A binder to this site on Csm2, a CRISPR system Cms protein from Gammaproteobacteria, has to cover hydrophobic side chains while satisfying the charged ones that lie among them. The surface is mostly helical, with a phenylalanine, a valine and a methionine set close to lysines and glutamates. Burying the greasy groups is favorable, but stripping water from a neighboring charge is costly unless the binder offers it a partner.

The target sequence was: MSYQSNQNRTASINLTPIILVTPSAELYDTLAESTAKTIANPAKRGVNKASQLRGFYDELVMWEQRLRQATDIEFNQQLPLIRMINAKVAYAKGRDLVDENYFQLIRHCLNQIKDKETLRNCKLFLEAFMGFYKVYGEK

The starting binder was a nanobody of 117 residues: QVQLAESGGGLVQPGGSLRLSCSASGGTSGLWVMGWYRQAPGKQRELVASILMFGRPRTNYADSVKGRFTISRDNVEKRVYLEMNNLKPEDTAVYYCNAFVGMRDYWGQGTQVTVSS

Predicted complex (target, then binder):
Amino acid sequence: MSYQSNQNRTASINLTPIILVTPSAELYDTLAESTAKTIANPAKRGVNKASQLRGFYDELVMWEQRLRQATDIEFNQQLPLIRMINAKVAYAKGRDLVDENYFQLIRHCLNQIKDKETLRNCKLFLEAFMGFYKVYGEK
Amino acid sequence: QVQLAESGGGLVQPGGSLRLSCSASGGTSGLWVMGWYRQAPGKQRELVASILMFGRPRTNYADSVKGRFTISRDNVEKRVYLEMNNLKPEDTAVYYCNAFVGMRDYWGQGTQVTVSS
Repeated sequence: MSYQSNQNRTASINLTPIILVTPSAELYDTLAESTAKTIANPAKRGVNKASQLRGFYDELVMWEQRLRQATDIEFNQQLPLIRMINAKVAYAKGRDLVDENYFQLIRHCLNQIKDKETLRNCKLFLEAFMGFYKVYGEK
Repeated sequence: QVQLAESGGGLVQPGGSLRLSCSASGGTSGLWVMGWYRQAPGKQRELVASILMFGRPRTNYADSVKGRFTISRDNVEKRVYLEMNNLKPEDTAVYYCNAFVGMRDYWGQGTQVTVSS
């Protein structure tokens, strides 16, 4: 079975170009926009509501704010807790509140966080994503 | 503090037209989206139309207004317009301007649109 065959019904998210270590000119623009369009069009009804996704974004914003003045040691001590957002999204997926595309997106982004700069870039990407989600995901 | 000023509501006969206008001022750095919501008595506020305020104009419309309403913008002046054509009694509501700035929603005071013979 090919995972590619499902593109005819629900656009699959393309994670490869989402690179937070060296942000491209497109990262906070066309990549965030196309990502928002994909997440806004889930196969299952009632998933990926903006309020649900906003909660995960708000948690990441809290971590970015809290760690702006952190030393490298302090940052590394908190990194496992930032990664726990993945578990929270997986729990939401198990309750049919978010879909696999959103879960994979968040995991892909969080796995790239290694320091304050990549945390900031992750926050900025999800901020742009939520901005486009206001247009594409609001019903 | 973002402030929204709406205008253009009023009373119109079925089949008529109105144009709403809204401008955003004060702290509009980071303005992402503007749009219009409406609320009829006893009902929840619902999206009417929204538009991206930068780049190419991306729009979203409620199904109930597609083909009759057109949202447009002046992103230099931070202004949005709603052209409402072929108005129906069910379009009667208070229409609220919305602006999404700094990941927060801001709302106008509302303008009444009444469609009645």

Residues are numbered sequentially along each chain, without an antibody numbering scheme. All the structures and binding outcomes here were computed, and none has been measured.

In the starting model, binder residues W32 and V33 of CDR1, with L52 and F54 of CDR2, lay against the target helix between A128 and V135. Binder R58 reached target E33 and Y136, while Y37 and N60 supplied hydrogen bonds from the framework. From CDR3, F100 and D105 met target K134, and M103 rested against target Y57, E127 and M130.

The first substitution, N98D in the binder's CDR3, was predicted to strengthen binding. The asparagine had only grazed target K134, whereas the aspartate formed a salt bridge with it. The two side chains are nearly the same size, so the likely benefit was a negative charge placed beside the lysine with no added bulk. Elsewhere, binder R58 gained packing against target E33, and binder W32 lost its packing against target F132. This variant became the parent.

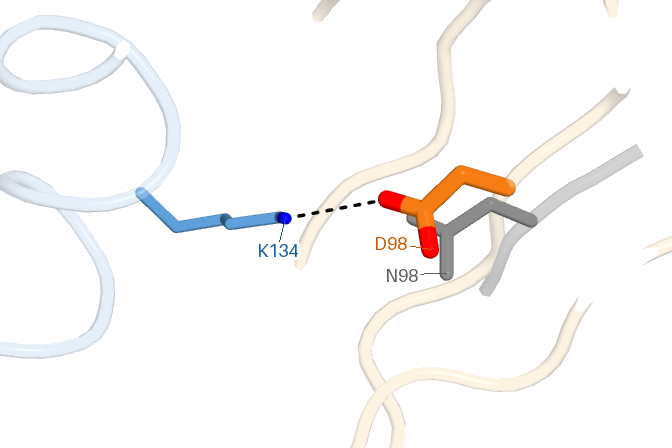
Binder substitution N98D is shown beside target K134, with the old side chain in gray, the new one in orange and the target in blue. Throughout, dashed lines are the polar contacts of just the one model drawn; the discussion ignores those that don't recur across predictions.

The R58N variant, changed in CDR2, was a weaker binder than the parent in the prediction. The arginine had lain against target E33 and Y136 and formed a salt bridge with the glutamate. Asparagine made hydrogen bonds to both residues, but it gave up the charge pairing and the packing, and binder L47 no longer packed against target E138. The new hydrogen bonds apparently did not cover those losses, and the parent kept R58.

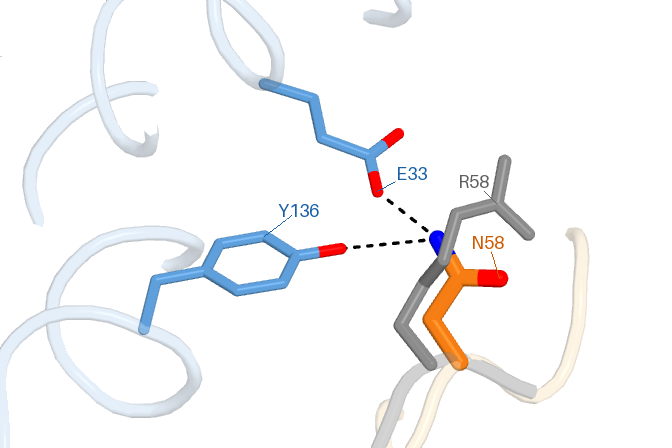
Binder substitution R58N is shown with target E33 and Y136.

Predicted binding after R58K, at the same CDR2 position, was greatly reduced. The variant could not be placed on the target with confidence, so there were no lysine contacts to compare with those of arginine at target E33 and Y136. Lysine keeps the positive charge but replaces a flat guanidinium group with a compact amine. Charge alone evidently did not make a residue suitable here, and the substitution was dropped.

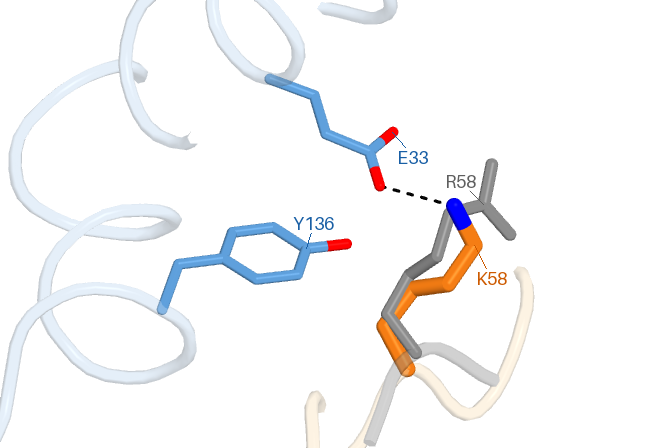
Binder substitution R58K is shown with target E33 and Y136.

V33I, in CDR1, pushed predicted binding sharply downward. The parent's valine sat against target K134 and V135, and with isoleucine no reliable binding arrangement emerged. Both residues are hydrophobic and branched at the beta carbon, and they differ by a single carbon. I would infer that the space against the helix was already full, although there was no trustworthy model in which to see a clash. The valine stayed.

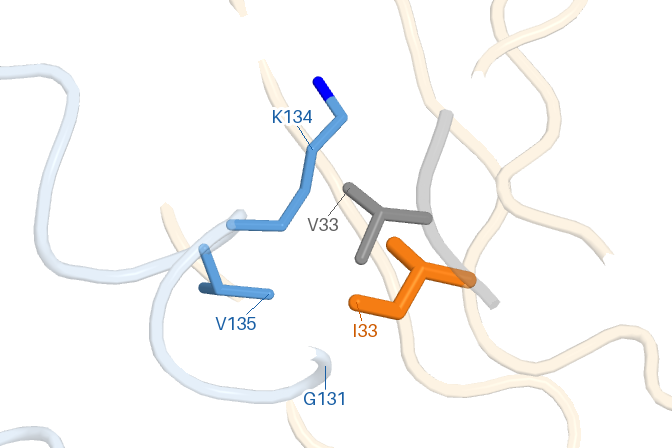
Binder substitution V33I is shown with target G131, K134 and V135.

With R58G introduced into CDR2, the computed affinity rose. Glycine gave up the salt bridge to target E33 and the arginine's packing, keeping only glancing contact with target V135 and Y136. In CDR3, binder M103 gained packing against target R54. The local contacts do not explain the improvement. Since glycine outperformed arginine, which had itself outperformed asparagine and lysine, the loop may have benefited from having no side chain here, or from a backbone shape that glycine adopts easily. R58G joined N98D in the parent.

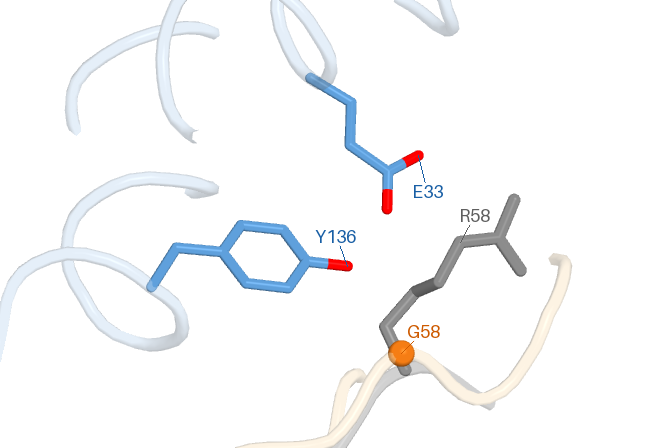
Binder substitution R58G is shown with target E33 and Y136.

Carrying G58D at that position, the binder was expected to attach far less firmly. The glycine had just brushed target V135 and Y136, and the aspartate variant gave no convincing complex. Aspartate would take away glycine's backbone freedom and could also bring a negative charge close to target E33. Either effect might have contributed, and the parent retained its glycine.

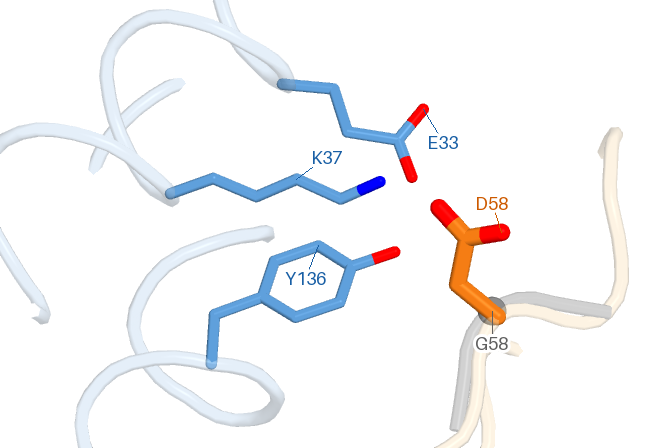
Binder substitution G58D is laid onto the parent's pose, with target E33, K37 and Y136.

S50Q, in the binder's CDR2, was predicted to weaken binding severely. The small serine had made marginal contact with target K134 and V135, but the glutamine variant could not be positioned reliably. Glutamine is considerably longer and carries an amide that needs hydrogen-bonding partners when buried, so it may have been more than this space could accommodate. It was not carried forward.

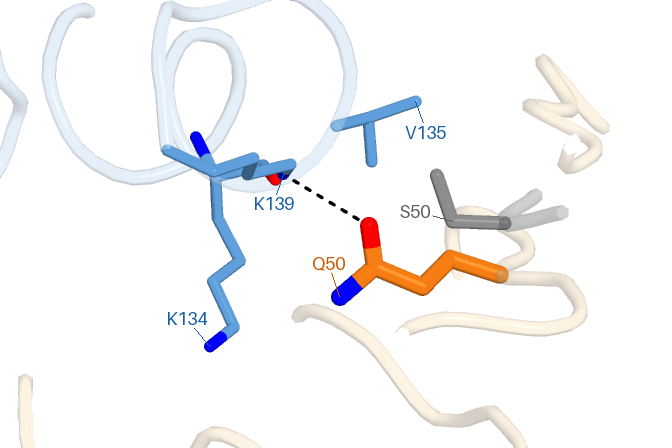
Binder substitution S50Q is shown with target K134, V135 and K139.

Set against the parent, the CDR2 variant T59L was a roughly equivalent binder in the calculation. Threonine and leucine both only skimmed target V135 and Y136. A more hydrophobic side chain generally helps when it has a surface to bury itself against, and this one seemed to find none on the target. The parent kept T59.

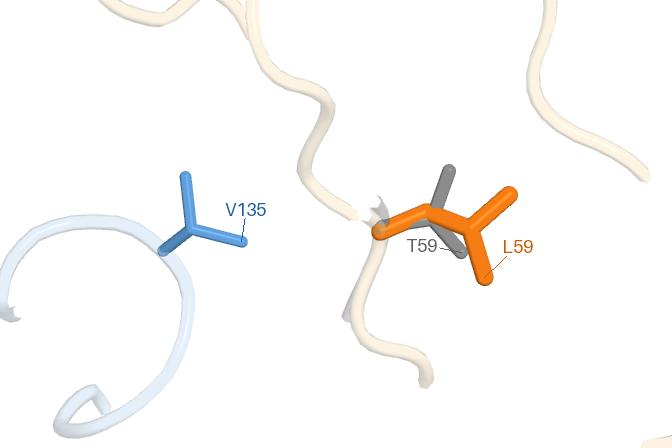
Binder substitution T59L is shown with target V135.

Modelled binding after F100Q, in CDR3, was much weaker. The phenylalanine had packed against target K134, whereas the glutamine variant yielded no dependable model of the complex. Lysine has a long hydrocarbon stem beneath its charged tip, and an aromatic ring suits both parts. A flexible polar amide was probably a poor replacement for that broad face, and F100 was retained.

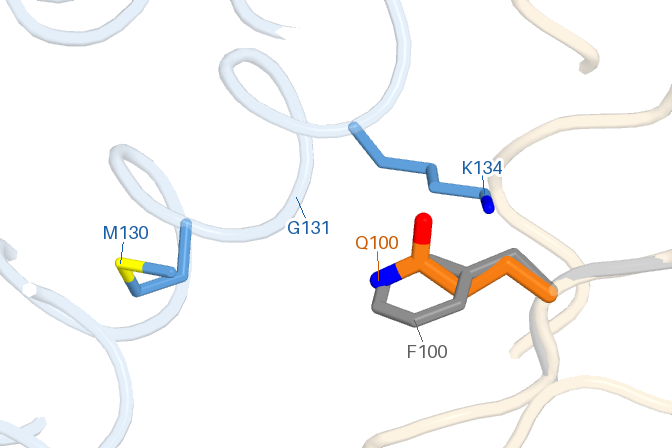
Binder substitution F100Q is laid onto the parent's pose, with target M130, G131 and K134.

Together, D98N and F100W in CDR3 moved predicted binding downward. Returning to asparagine replaced the salt bridge to target K134 with a faint contact, while tryptophan still packed against that lysine as phenylalanine had. The lost charge is a plausible cause, given the earlier result for N98D. Tryptophan was never tried alone, however, so its own effect remained unknown. Neither substitution was kept.

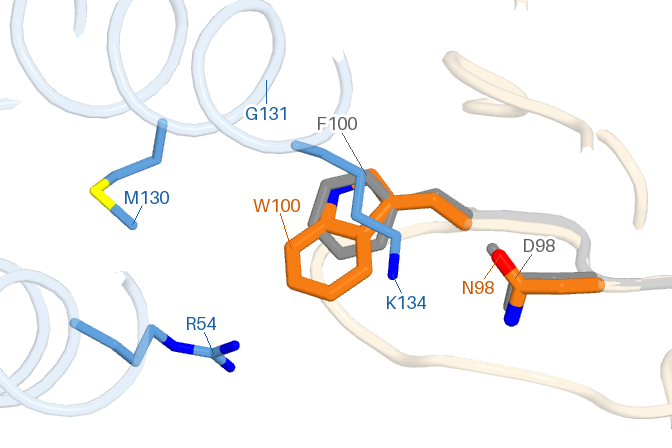
Binder substitutions D98N and F100W are shown with target R54, M130, G131 and K134.

With R56N introduced into CDR2, the computed affinity held about steady. Neither the arginine nor the asparagine made a persistent contact with the target in these models, which would explain why removing the charge mattered so little. Binder Y37 lost its hydrogen bond to target E138 with no evident net cost. The parent was left unchanged.

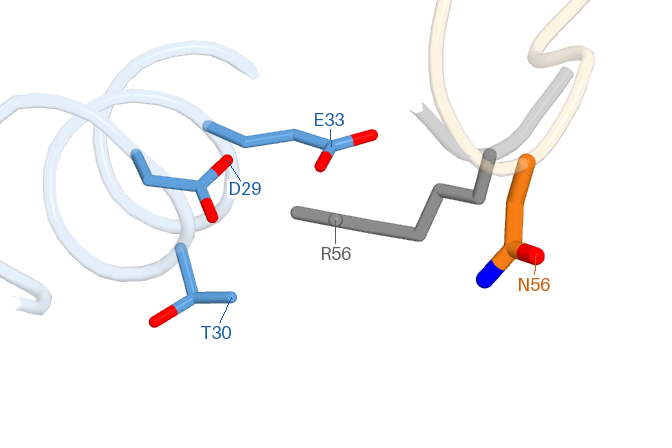
Binder substitution R56N is shown with target D29, T30 and E33.

Carrying M103V in CDR3, the binder was predicted to hold the target much less firmly. Like methionine, valine made a backbone hydrogen bond to target R54 and packed against target R54, Y57, E127 and M130, so the identity of its partners does not account for the loss. The quality of the fit may have changed. Methionine is long and flexible enough to settle between neighboring side chains, whereas a short, branched valine could touch the same residues without filling the space among them. The methionine stayed.

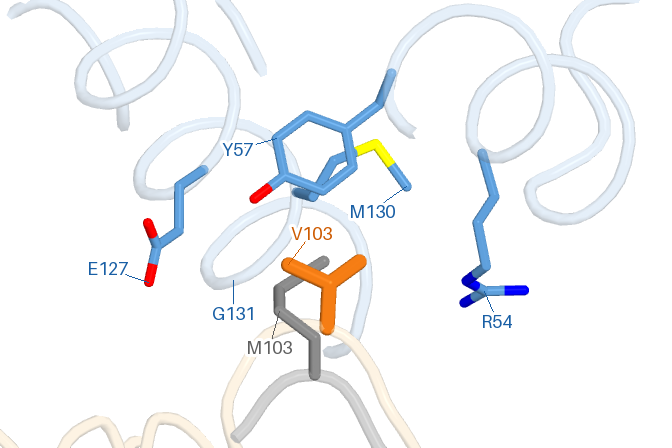
Binder substitution M103V is shown with target R54, Y57, E127, M130 and G131.

V33I in CDR1, tried now on the parent containing G58, was again predicted to weaken binding greatly. As before, valine packed against target K134 and V135, and the isoleucine variant had no credible placement. Obtaining the same result in two backgrounds supported the idea of a tight size limit here, and V33 was kept.

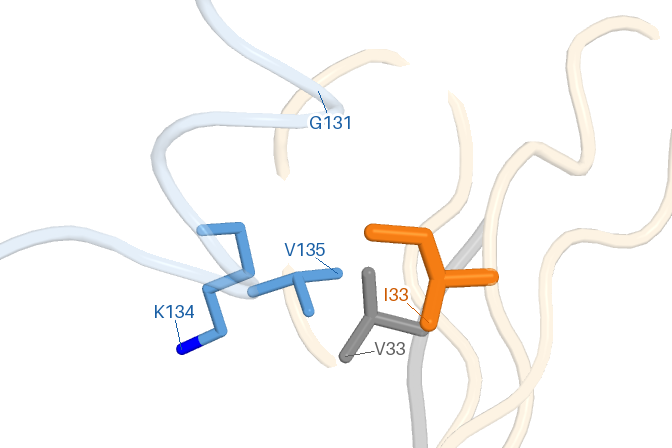
Binder substitution V33I is shown in the G58 background, with target G131, K134 and V135.

The variant combining S50T and F54T, both in CDR2, was a stronger predicted binder than the parent. Where serine had scarcely reached target K134 and V135, binder T50 made a hydrogen bond to the backbone of V135 and packed against that residue. Threonine keeps the hydroxyl and adds only a methyl group, which may be why it fitted where glutamine apparently had not. Binder T54 made no lasting target contact, giving up the phenylalanine's packing against target F132, while binder N60 gained packing against target Y136. The contacts make position 50 an attractive explanation, but neither substitution was tested alone, so the gain belongs to the pair. Both entered the parent.

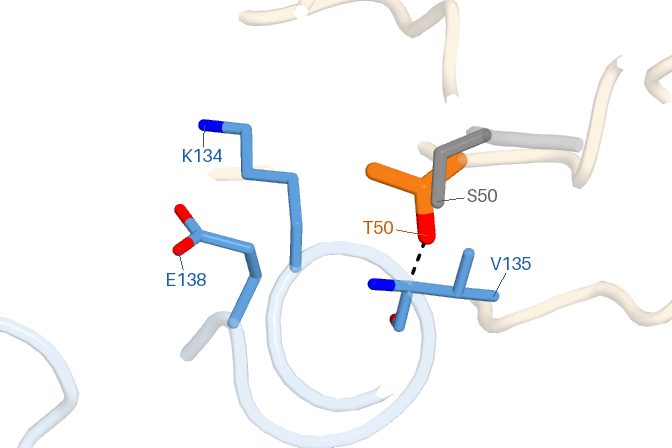
Binder substitution S50T is shown with target K134, V135 and E138.

T50S and G58R, a pair of reversions in CDR2, drove predicted binding steeply downward. Serine lost the hydrogen bond and packing at target V135, while arginine recovered its salt bridge to target E33 and its packing against Y136. Binder W32 gained a hydrogen bond to the backbone of target G131, but framework residues Y37, L47 and N60 lost their packing against target E138, K139 and Y136, respectively. This suggested that the binder sat less snugly on that end of the site, at a cost the restored salt bridge did not repay. The loss could not be divided between the two substitutions, and both were discarded.

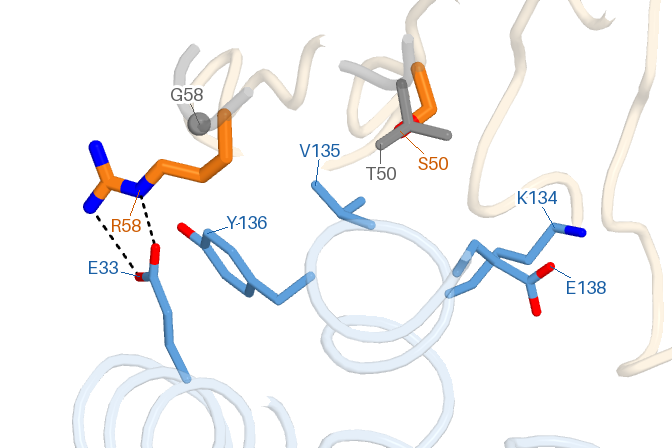
Binder substitutions T50S and G58R are shown with target E33, K134, V135, Y136 and E138.

With L52G introduced into CDR2, the modelled affinity fell a long way. Leucine had covered target F132 and V135, and without it no well-defined complex was predicted. Glycine offers no side chain to that hydrophobic patch and may also have loosened the loop. With the binder's F54 already gone, the leucine's cover of target F132 may have been especially hard to spare. L52 stayed.

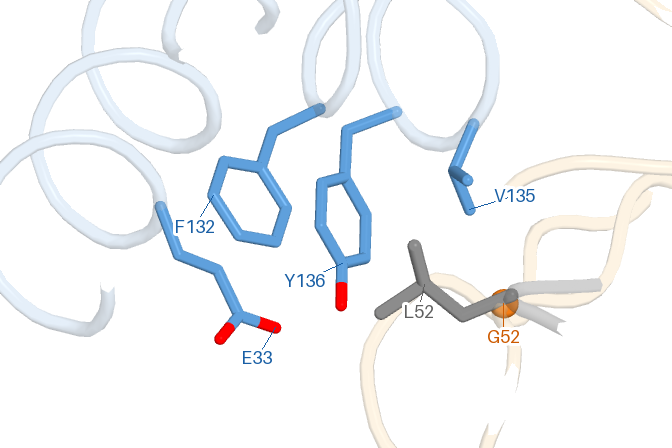
Binder substitution L52G is laid onto the parent's pose, with target E33, F132, V135 and Y136.

The best design overall carried S50T, F54T, R58G and N98D. It was predicted to bind far better than the starting nanobody, and its interface was modelled with confidence.

Its sequence was: QVQLAESGGGLVQPGGSLRLSCSASGGTSGLWVMGWYRQAPGKQRELVATILMTGRPGTNYADSVKGRFTISRDNVEKRVYLEMNNLKPEDTAVYYCDAFVGMRDYWGQGTQVTVSS

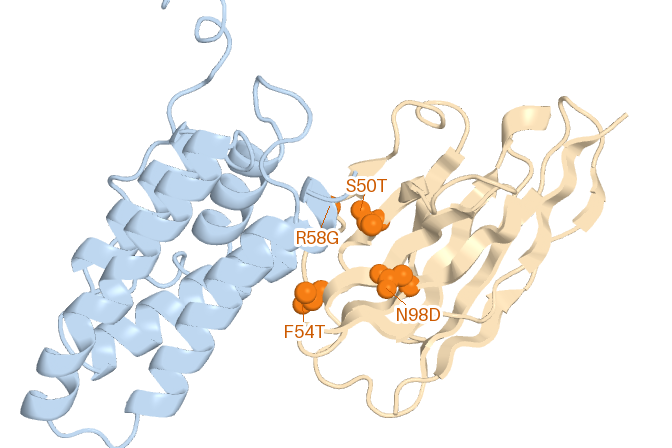
The whole final complex is shown with the target in pale blue, the binder in pale orange and the side chains that differ from the start as orange spheres.

The predictions favored a binder organized around target K134 and V135. The lysine was met by negative charges from binder D98 and D105, a hydrogen bond from Y37 and an aromatic ring at F100. The neighboring hydrophobic surface called for closely fitted binder side chains: valine at 33 and leucine at 52, with W32 lying over target A128, G131 and F132. A small hydroxyl-bearing threonine at binder position 50 was favored in combination with T54. Long, flexible M103 served the patch formed by target R54, Y57, E127 and M130, while framework residues L47 and N60 held the stretch from target V135 to K139. The roles of binder W32, Y37, L47, N60 and D105 rest on modelled contacts alone, since they were never substituted.

At binder position 58 the predictions preferred glycine, even over an arginine paired with target E33. Binder R56 formed a salt bridge with that glutamate in the final model, although replacing it in an earlier parent had made little difference, as had replacing T59. The changes the predictions argued against were a larger residue at 33, a long polar one at 50, loss of the side chain at 52, asparagine, lysine or aspartate at 58, an amide in place of the ring at 100, and a short branched residue at 103.